# Nanobody design against a helical face of a bacterial phosphohydrolase

The binder, a nanobody, covers a mostly helical surface of a bacterial phosphohydrolase, where small alanines lie among acidic side chains, next to a patch of isoleucines and histidines. Every structure and effect on binding described here comes from computation rather than experiment.

Target sequence: MTLFLTALKFAAVKHCNQRRKDRKATPYINHPIEVADILWQIGGVRDMVTIVGALLHDTLEDTDTTPAEIHNRFGAEVLALVQEVTDDKSLPKRERKRLQIEHAPHNSARAKQVKLGDKISNVHDLIHSPPHDWSWKRRQEYLDWAEQVVAGLRGANPALEAHYDALSAETKEALAAKSE

Starting nanobody: EVQLVESGGGLVQPGGSLRLSCAASGVISNIYVTGWFRQAPGKGREFVATHIYVSSGGRTNYADSVKGRFTISRDNAGNSVYLQMNSLRAEDTAVYYCLFLERRSSYPLDVYAYWGQGTQVTVSS

Modelled complex:
Amino acid sequence: MTLFLTALKFAAVKHCNQRRKDRKATPYINHPIEVADILWQIGGVRDMVTIVGALLHDTLEDTDTTPAEIHNRFGAEVLALVQEVTDDKSLPKRERKRLQIEHAPHNSARAKQVKLGDKISNVHDLIHSPPHDWSWKRRQEYLDWAEQVVAGLRGANPALEAHYDALSAETKEALAAKSE
Amino acid sequence: EVQLVESGGGLVQPGGSLRLSCAASGVISNIYVTGWFRQAPGKGREFVATHIYVSSGGRTNYADSVKGRFTISRDNAGNSVYLQMNSLRAEDTAVYYCLFLERRSSYPLDVYAYWGQGTQVTVSS
């Protein structure tokens, strides 16, 4: 409980001025909370390193958080997990997306579960809370890319995988209907 | 509370067949995924088969290792799912678990996972 609340407060502070790109510009902290909740409720994940990693998974990528801050507050295992799921922002966006596909089969079980939860949340949002300016084609391209990443994450969490497959199928149907 | 109960496991020779059943002890409304997973000693739980319910009809998926030999099905009442296993091999020896995913509210991620307790399948001569 204490480690969970500490991580939640840390992430909320770090993301406090960050907004999602949906029409309502909702607080960005809602995303890491949703990812942690997906892991807990659907995935049955109870490993606190994994849950805390989900809460913090965008802090190195999107905020001024340093690895030292994460290490000092949450320890080496949490830091390693967050680093494992953080893209190298020195690379072009297209290269980062390609590397996510290549690295997915080699990720730790903890990282695979965080990434599965992240893809579930993002795919859900393509219909229910889409980025304001994304075309239907751009949403379809995201779904296609996400499926390639998830293919490498298989084996990590059966319930998350089953949910992702149902969500992906429903999302494909909804996007096809709207593109007309 | 509703529980899933597997049956139909047992000892069978290579090349044989078994039919696994999974029944809910009560009503689970709004099931959108049913599936079978298995776990051999010392290994993680691996995907075997799923049936996914979408508005355009159901979809089935199988692990490559079981395609053409195993068939997932569900009764139309929705509370039982089956796994027909043909041409069984020693590699199919495992505890088999069924999975139901239920949507519990209009919030799309308000999902509950029901797991069965497992049934042993042993394929040996």

Numbering is sequential along each chain and follows no antibody scheme. At the start, CDR1 and CDR2 meet the target helix running through H163 and E170. CDR3 touches that helix and reaches target E34, I38, I42 and H124, while the framework covers target P158. Replacements are always in the binder, and each design is built on the template, the best design so far.

## CDR2 and CDR3 across the helices

The first design carries Y53E/S56W in CDR2, where Y53 grazes target E170 and S56 grazes E173. The variant is predicted to lose affinity, and the template stays. The model cannot place it reliably, so repulsion between the new glutamate and this acidic edge is only a possibility.

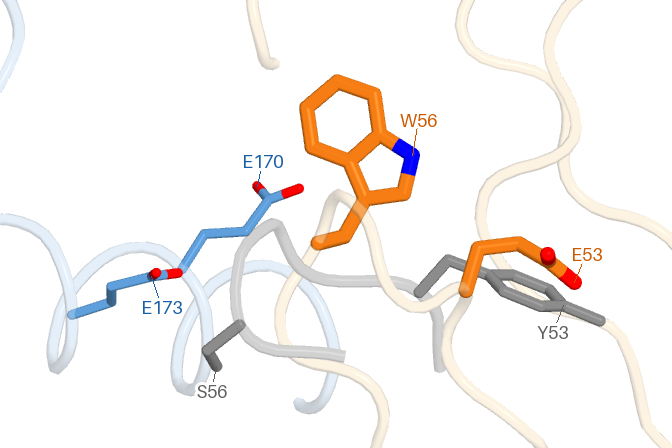
Y53E/S56W is laid onto the template's pose near target E170 and E173, with old side chains gray, new ones orange and target residues blue. These views use one predicted model apiece and draw its polar contacts as dashes; the text follows the consensus of the predictions, so the two can differ.

P108F/A113L alters CDR3, where P108 rests on target H124 and A113 just reaches I42. The binder is predicted to be tighter and becomes the template. F108 spans target E34, I38 and H124, L113 meets A159, and binder L109 shifts from target E34 to D37 and I42. The larger side chains probably bury more nonpolar surface, though their contributions cannot be separated.

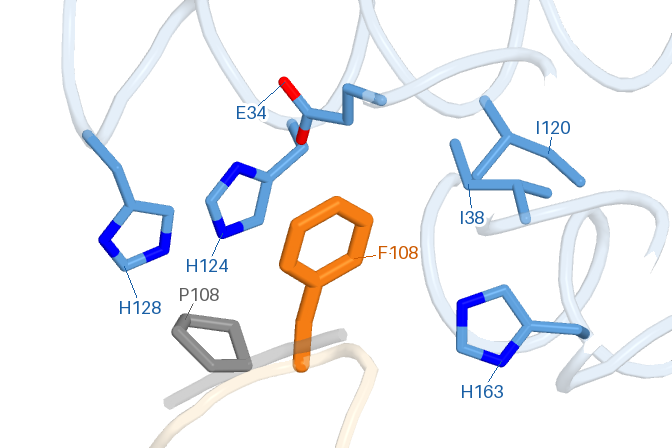
P108F is shown with target E34, I38, I120, H124, H128 and H163.

I52V/L101Y replaces a CDR2 residue lying on target D165 and A166 and a CDR3 residue lying on A162 and H163. When introduced, the pair improves predicted binding and is carried forward. Both positions keep their partners, while V52 adds target A169 and Y101 adds A166. Y101 also takes over the hydrogen bond to target H163 from binder Y32. Together they may fit the helix more closely.

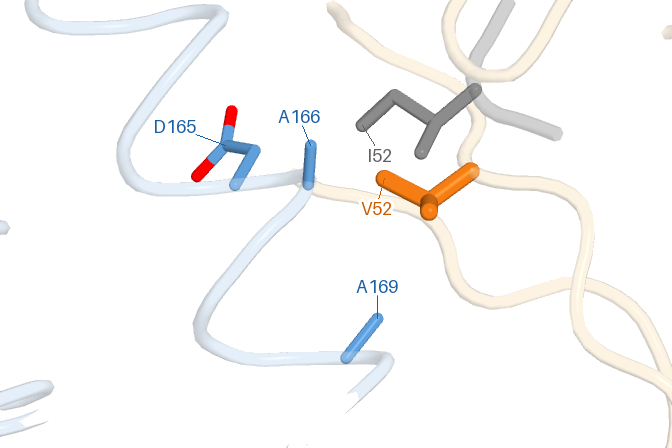
I52V is shown with target D165, A166 and A169.

In R59E/L99V, the original CDR2 arginine touches target A169 and the like-charged K172, and the CDR3 leucine brushes A162. Under this variant, interaction is predicted to be strongly disfavoured, so the template stands. No dependable pose emerges to explain why. A glutamate might seem to suit K172, but the surrounding helix is largely acidic.

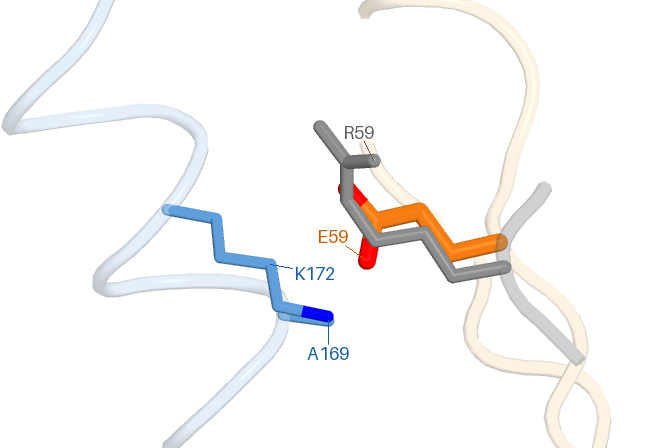
R59E is shown with target A169 and K172.

## Around the acidic stretch of the helix

Y32R replaces the CDR1 tyrosine that sits against target A166 and E170. The variant is expected to gain affinity and becomes the template. R32 forms a salt bridge with target E170, already a partner of binder R103. Charge pairing probably serves this position better than a ring that no longer bonds to H163.

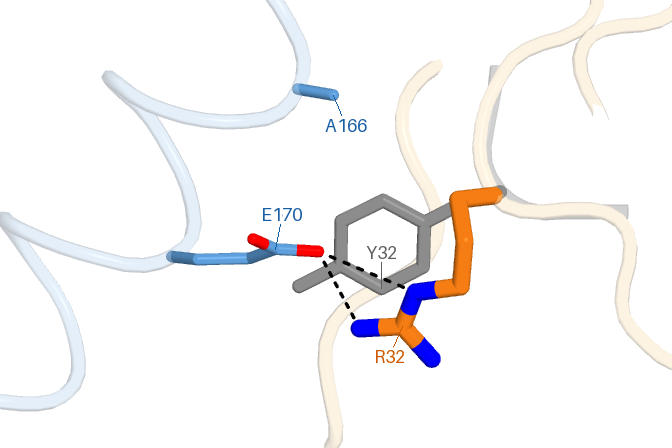
Y32R is shown with target A166 and E170.

V52Y/V54M changes two CDR2 valines, the first on target D165 and A169, the second on A169 and E170. The modelled binder is far looser than the template and is dropped. Y52 contacts target A166, A169 and E170, and M54 moves to E173. Binder S56 loses its hydrogen bonds to target E173, and binder R59 leaves A169, suggesting that the extra bulk displaces the loop.

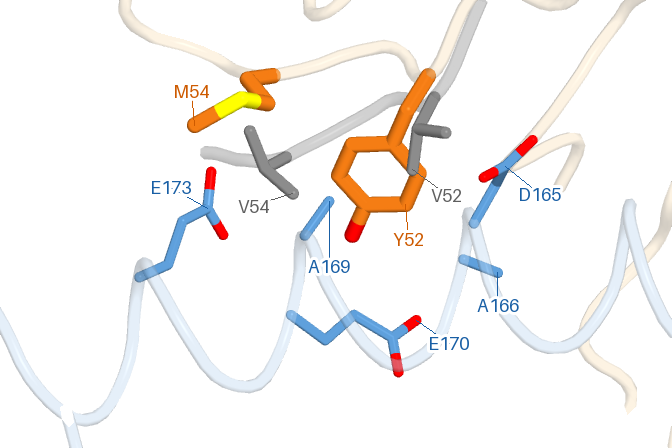
V52Y/V54M is shown with target D165, A166, A169, E170 and E173.

V52H/V111S replaces the same valine on target D165 and A169, along with a CDR3 valine that skims I42 and H163. In this binder, the pair greatly impairs predicted binding and is not kept. H52 retains its partners and bonds to the backbone of target D165, while S111 remains marginal. However, hydrogen bonds from binder T50 to target D165 and from binder S56 to target E173 disappear. A ring at 52 may again be unsettling its neighbours.

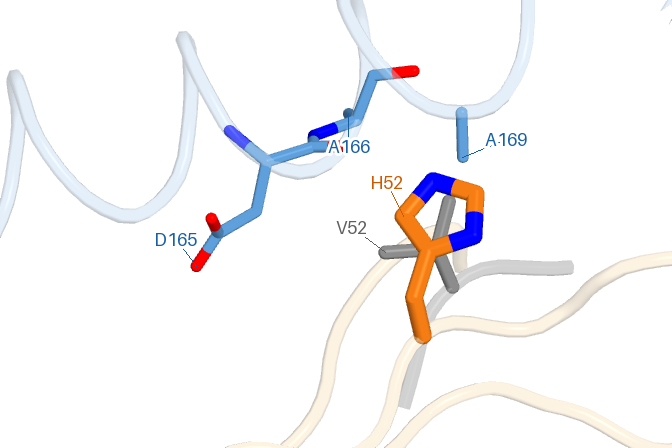
V52H is shown with target D165, A166 and A169.

## CDR3 at the histidines and isoleucines

Y101F/L113R changes the tyrosine that bonds to target H163 and rests on A166, plus the leucine on A159. Interaction is computed to be strongly disfavoured, and the template is unchanged. The binding geometry is uncertain. Losing the hydroxyl, placing a charge on a nonpolar spot, or both could be responsible.

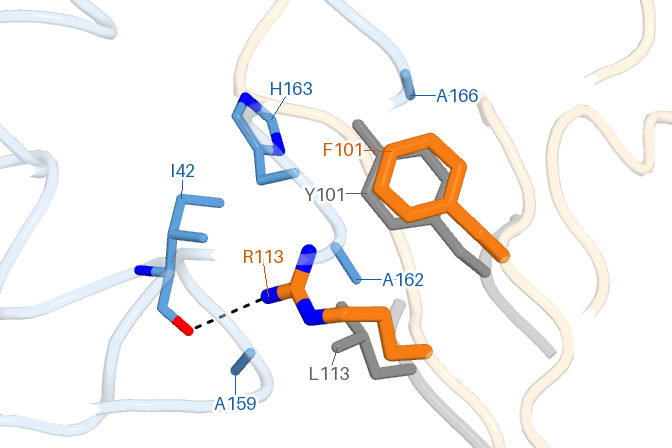
Y101F/L113R is shown with target I42, A159, A162, H163 and A166.

Y101G/F108R replaces that tyrosine and the phenylalanine that now covers target E34, I38, H124 and L167. The variant is predicted to lose much affinity and is set aside. G101 makes no lasting contact. R108 forms a salt bridge with target E170 and hydrogen bonds to T171 and the L167 backbone, but these apparently cannot make up for two lost aromatic rings.

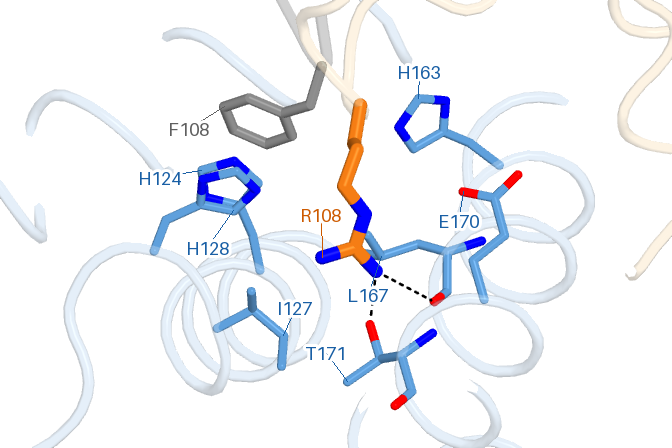
F108R is shown with target H124, H163, L167, E170, T171 and nearby residues.

In R103H/L109V, the original arginine pairs with target E170 and the leucine lies against I38 and I42. The binder is expected to be far looser, so the template holds. No trustworthy pose is available, but a mostly neutral histidine would plausibly weaken the salt bridge, and valine may fall short of the isoleucines.

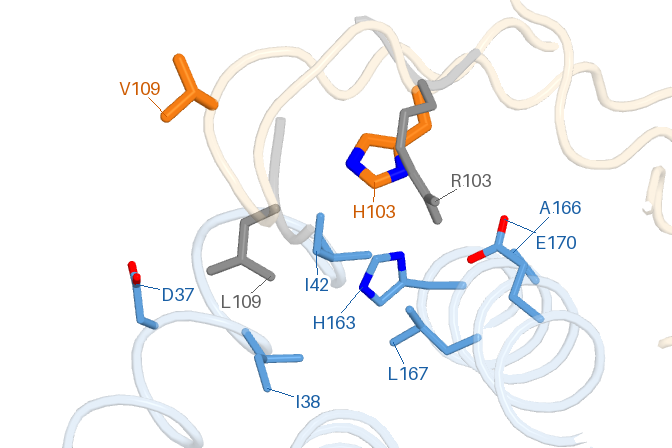
R103H/L109V is laid onto the template's pose near target D37, I38, I42, H163 and E170.

Y101V changes only the tyrosine on target H163 and A166. Introduced alone, it severely impairs computed binding and is discarded. V101 finds no steady partner, and binder F108 loses target L167. This isolates the importance of Y101, probably for both its reach and its hydrogen bond.

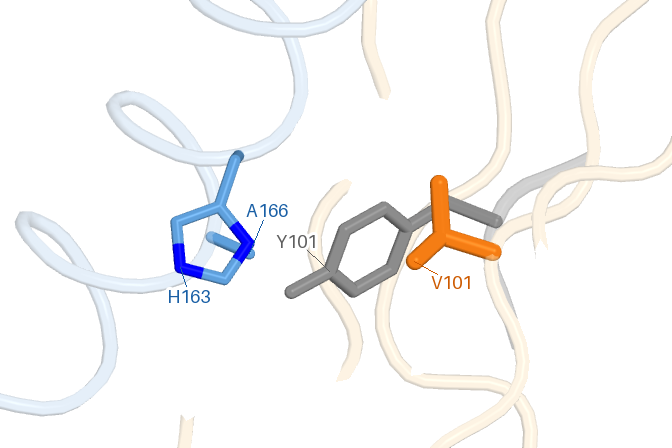
Y101V is shown with target H163 and A166.

## Along the alanine-rich face

R59I/L99Y replaces the arginine on target A169 and the leucine at the fringe of A162. Under this variant, interaction is predicted to be favoured, and it becomes the template. Y99 settles on target A162, while I59 has no stable contact in this model. Binder V33 also gains A162 and binder R45 bonds to the target A156 backbone, although CDR2 gives up some contact with D165 and A169. Better filling beside A162 may outweigh those losses, but neither replacement is tested alone.

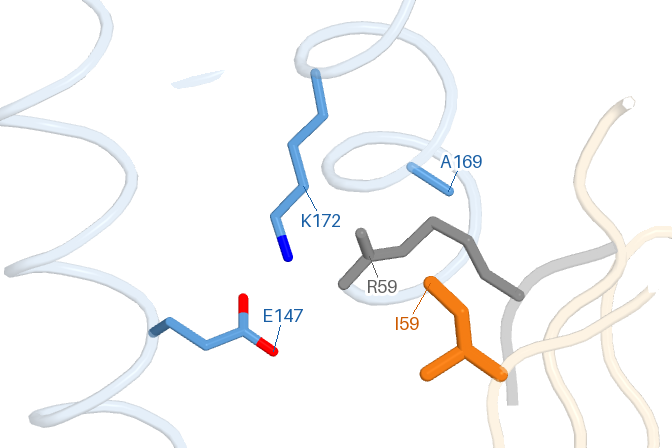
R59I is shown with target E147, A169 and K172.

V33A/S55G changes a CDR1 valine touching target A162, D165 and A166, and a CDR2 serine hydrogen-bonded to E173. The variant is predicted to gain affinity and is the new template. Both new residues hardly reach the target. Elsewhere, binder F37, T50 and V52 gain contact with target E161, D165 and A166 respectively, while a few other contacts lapse. Smaller residues may let the binder settle differently, but the contacts do not clearly explain the gain.

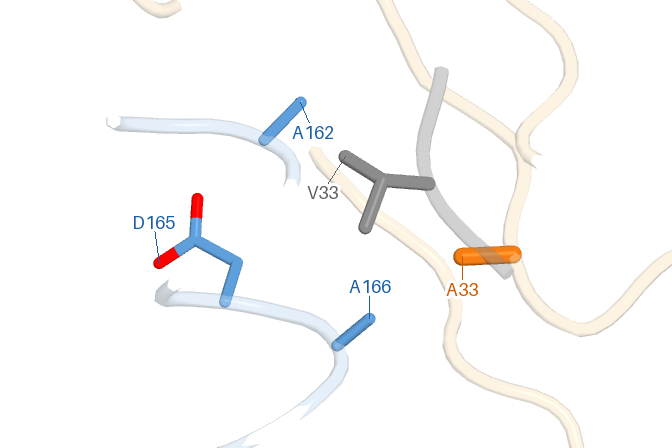
V33A is shown with target A162, D165 and A166.

Y99F/L113V alters two CDR3 residues on target A162, with L113 also covering A159. The modelled binder is much looser, and the template remains. F99 still meets A162, whereas V113 has no persistent contact. The shorter side chain at 113 is a plausible cause, though the missing hydroxyl at 99 may also matter.

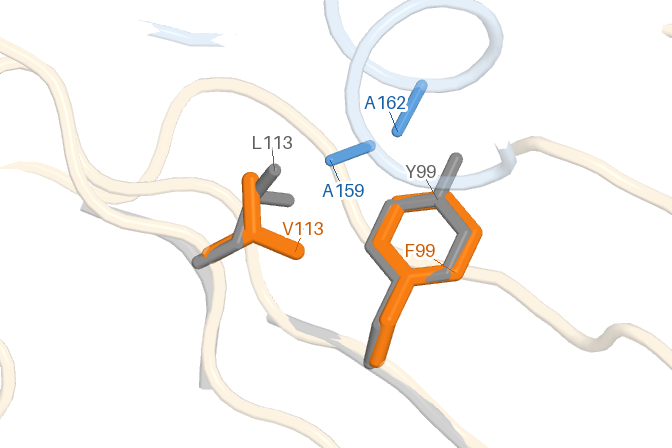
Y99F/L113V is shown with target A159 and A162.

V52I/V111I lengthens two valines, the first now on target A166 and A169, the second on H163. The pair has essentially no effect on predicted binding, so the template is retained. I52 adds target D165 and I111 adds I42. Both sites seem to tolerate an extra carbon, with no net benefit from the added contacts.

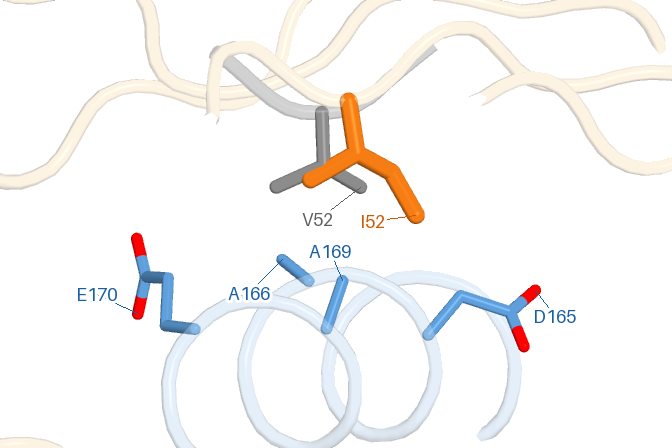
V52I is shown with target D165, A166, A169 and E170.

## The whole interface

The best design carries Y32R/V33A/I52V/S55G/R59I/L99Y/L101Y/P108F/A113L. It is predicted to bind far better than the starting nanobody, and its interface is modelled with confidence.

Final sequence: EVQLVESGGGLVQPGGSLRLSCAASGVISNIRATGWFRQAPGKGREFVATHVYVGSGGITNYADSVKGRFTISRDNAGNSVYLQMNSLRAEDTAVYYCYFYERRSSYFLDVYLYWGQGTQVTVSS

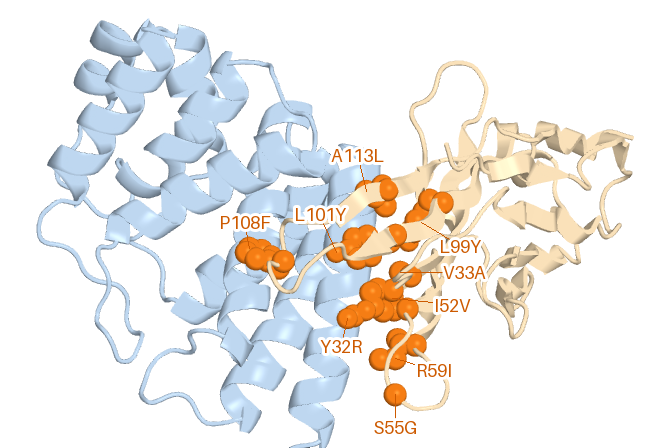
The final complex is shown with the target pale blue, the binder pale orange and side chains that differ from the start as orange spheres.

The predictions favour a CDR3 rich in large side chains: Y101 bonding to target H163, F108 and L109 over the patch around target I38, and Y99 and L113 over target A162 and A159. They also favour arginines at binder 32 and 103 facing target E170, while framework F37, R45 and W115 cover target P158. Support is most direct for R32 and Y101, the positions changed singly.

In CDR2, the predictions favour valine or isoleucine at 52 against the target's alanines, and glycine at 55 together with alanine at CDR1 position 33. They argue against shrinking Y101. On the evidence of paired replacements, they also disfavour rings at 52, new glutamates near the acidic helix, arginine at 108 or 113, and shorter side chains at 109 or 113.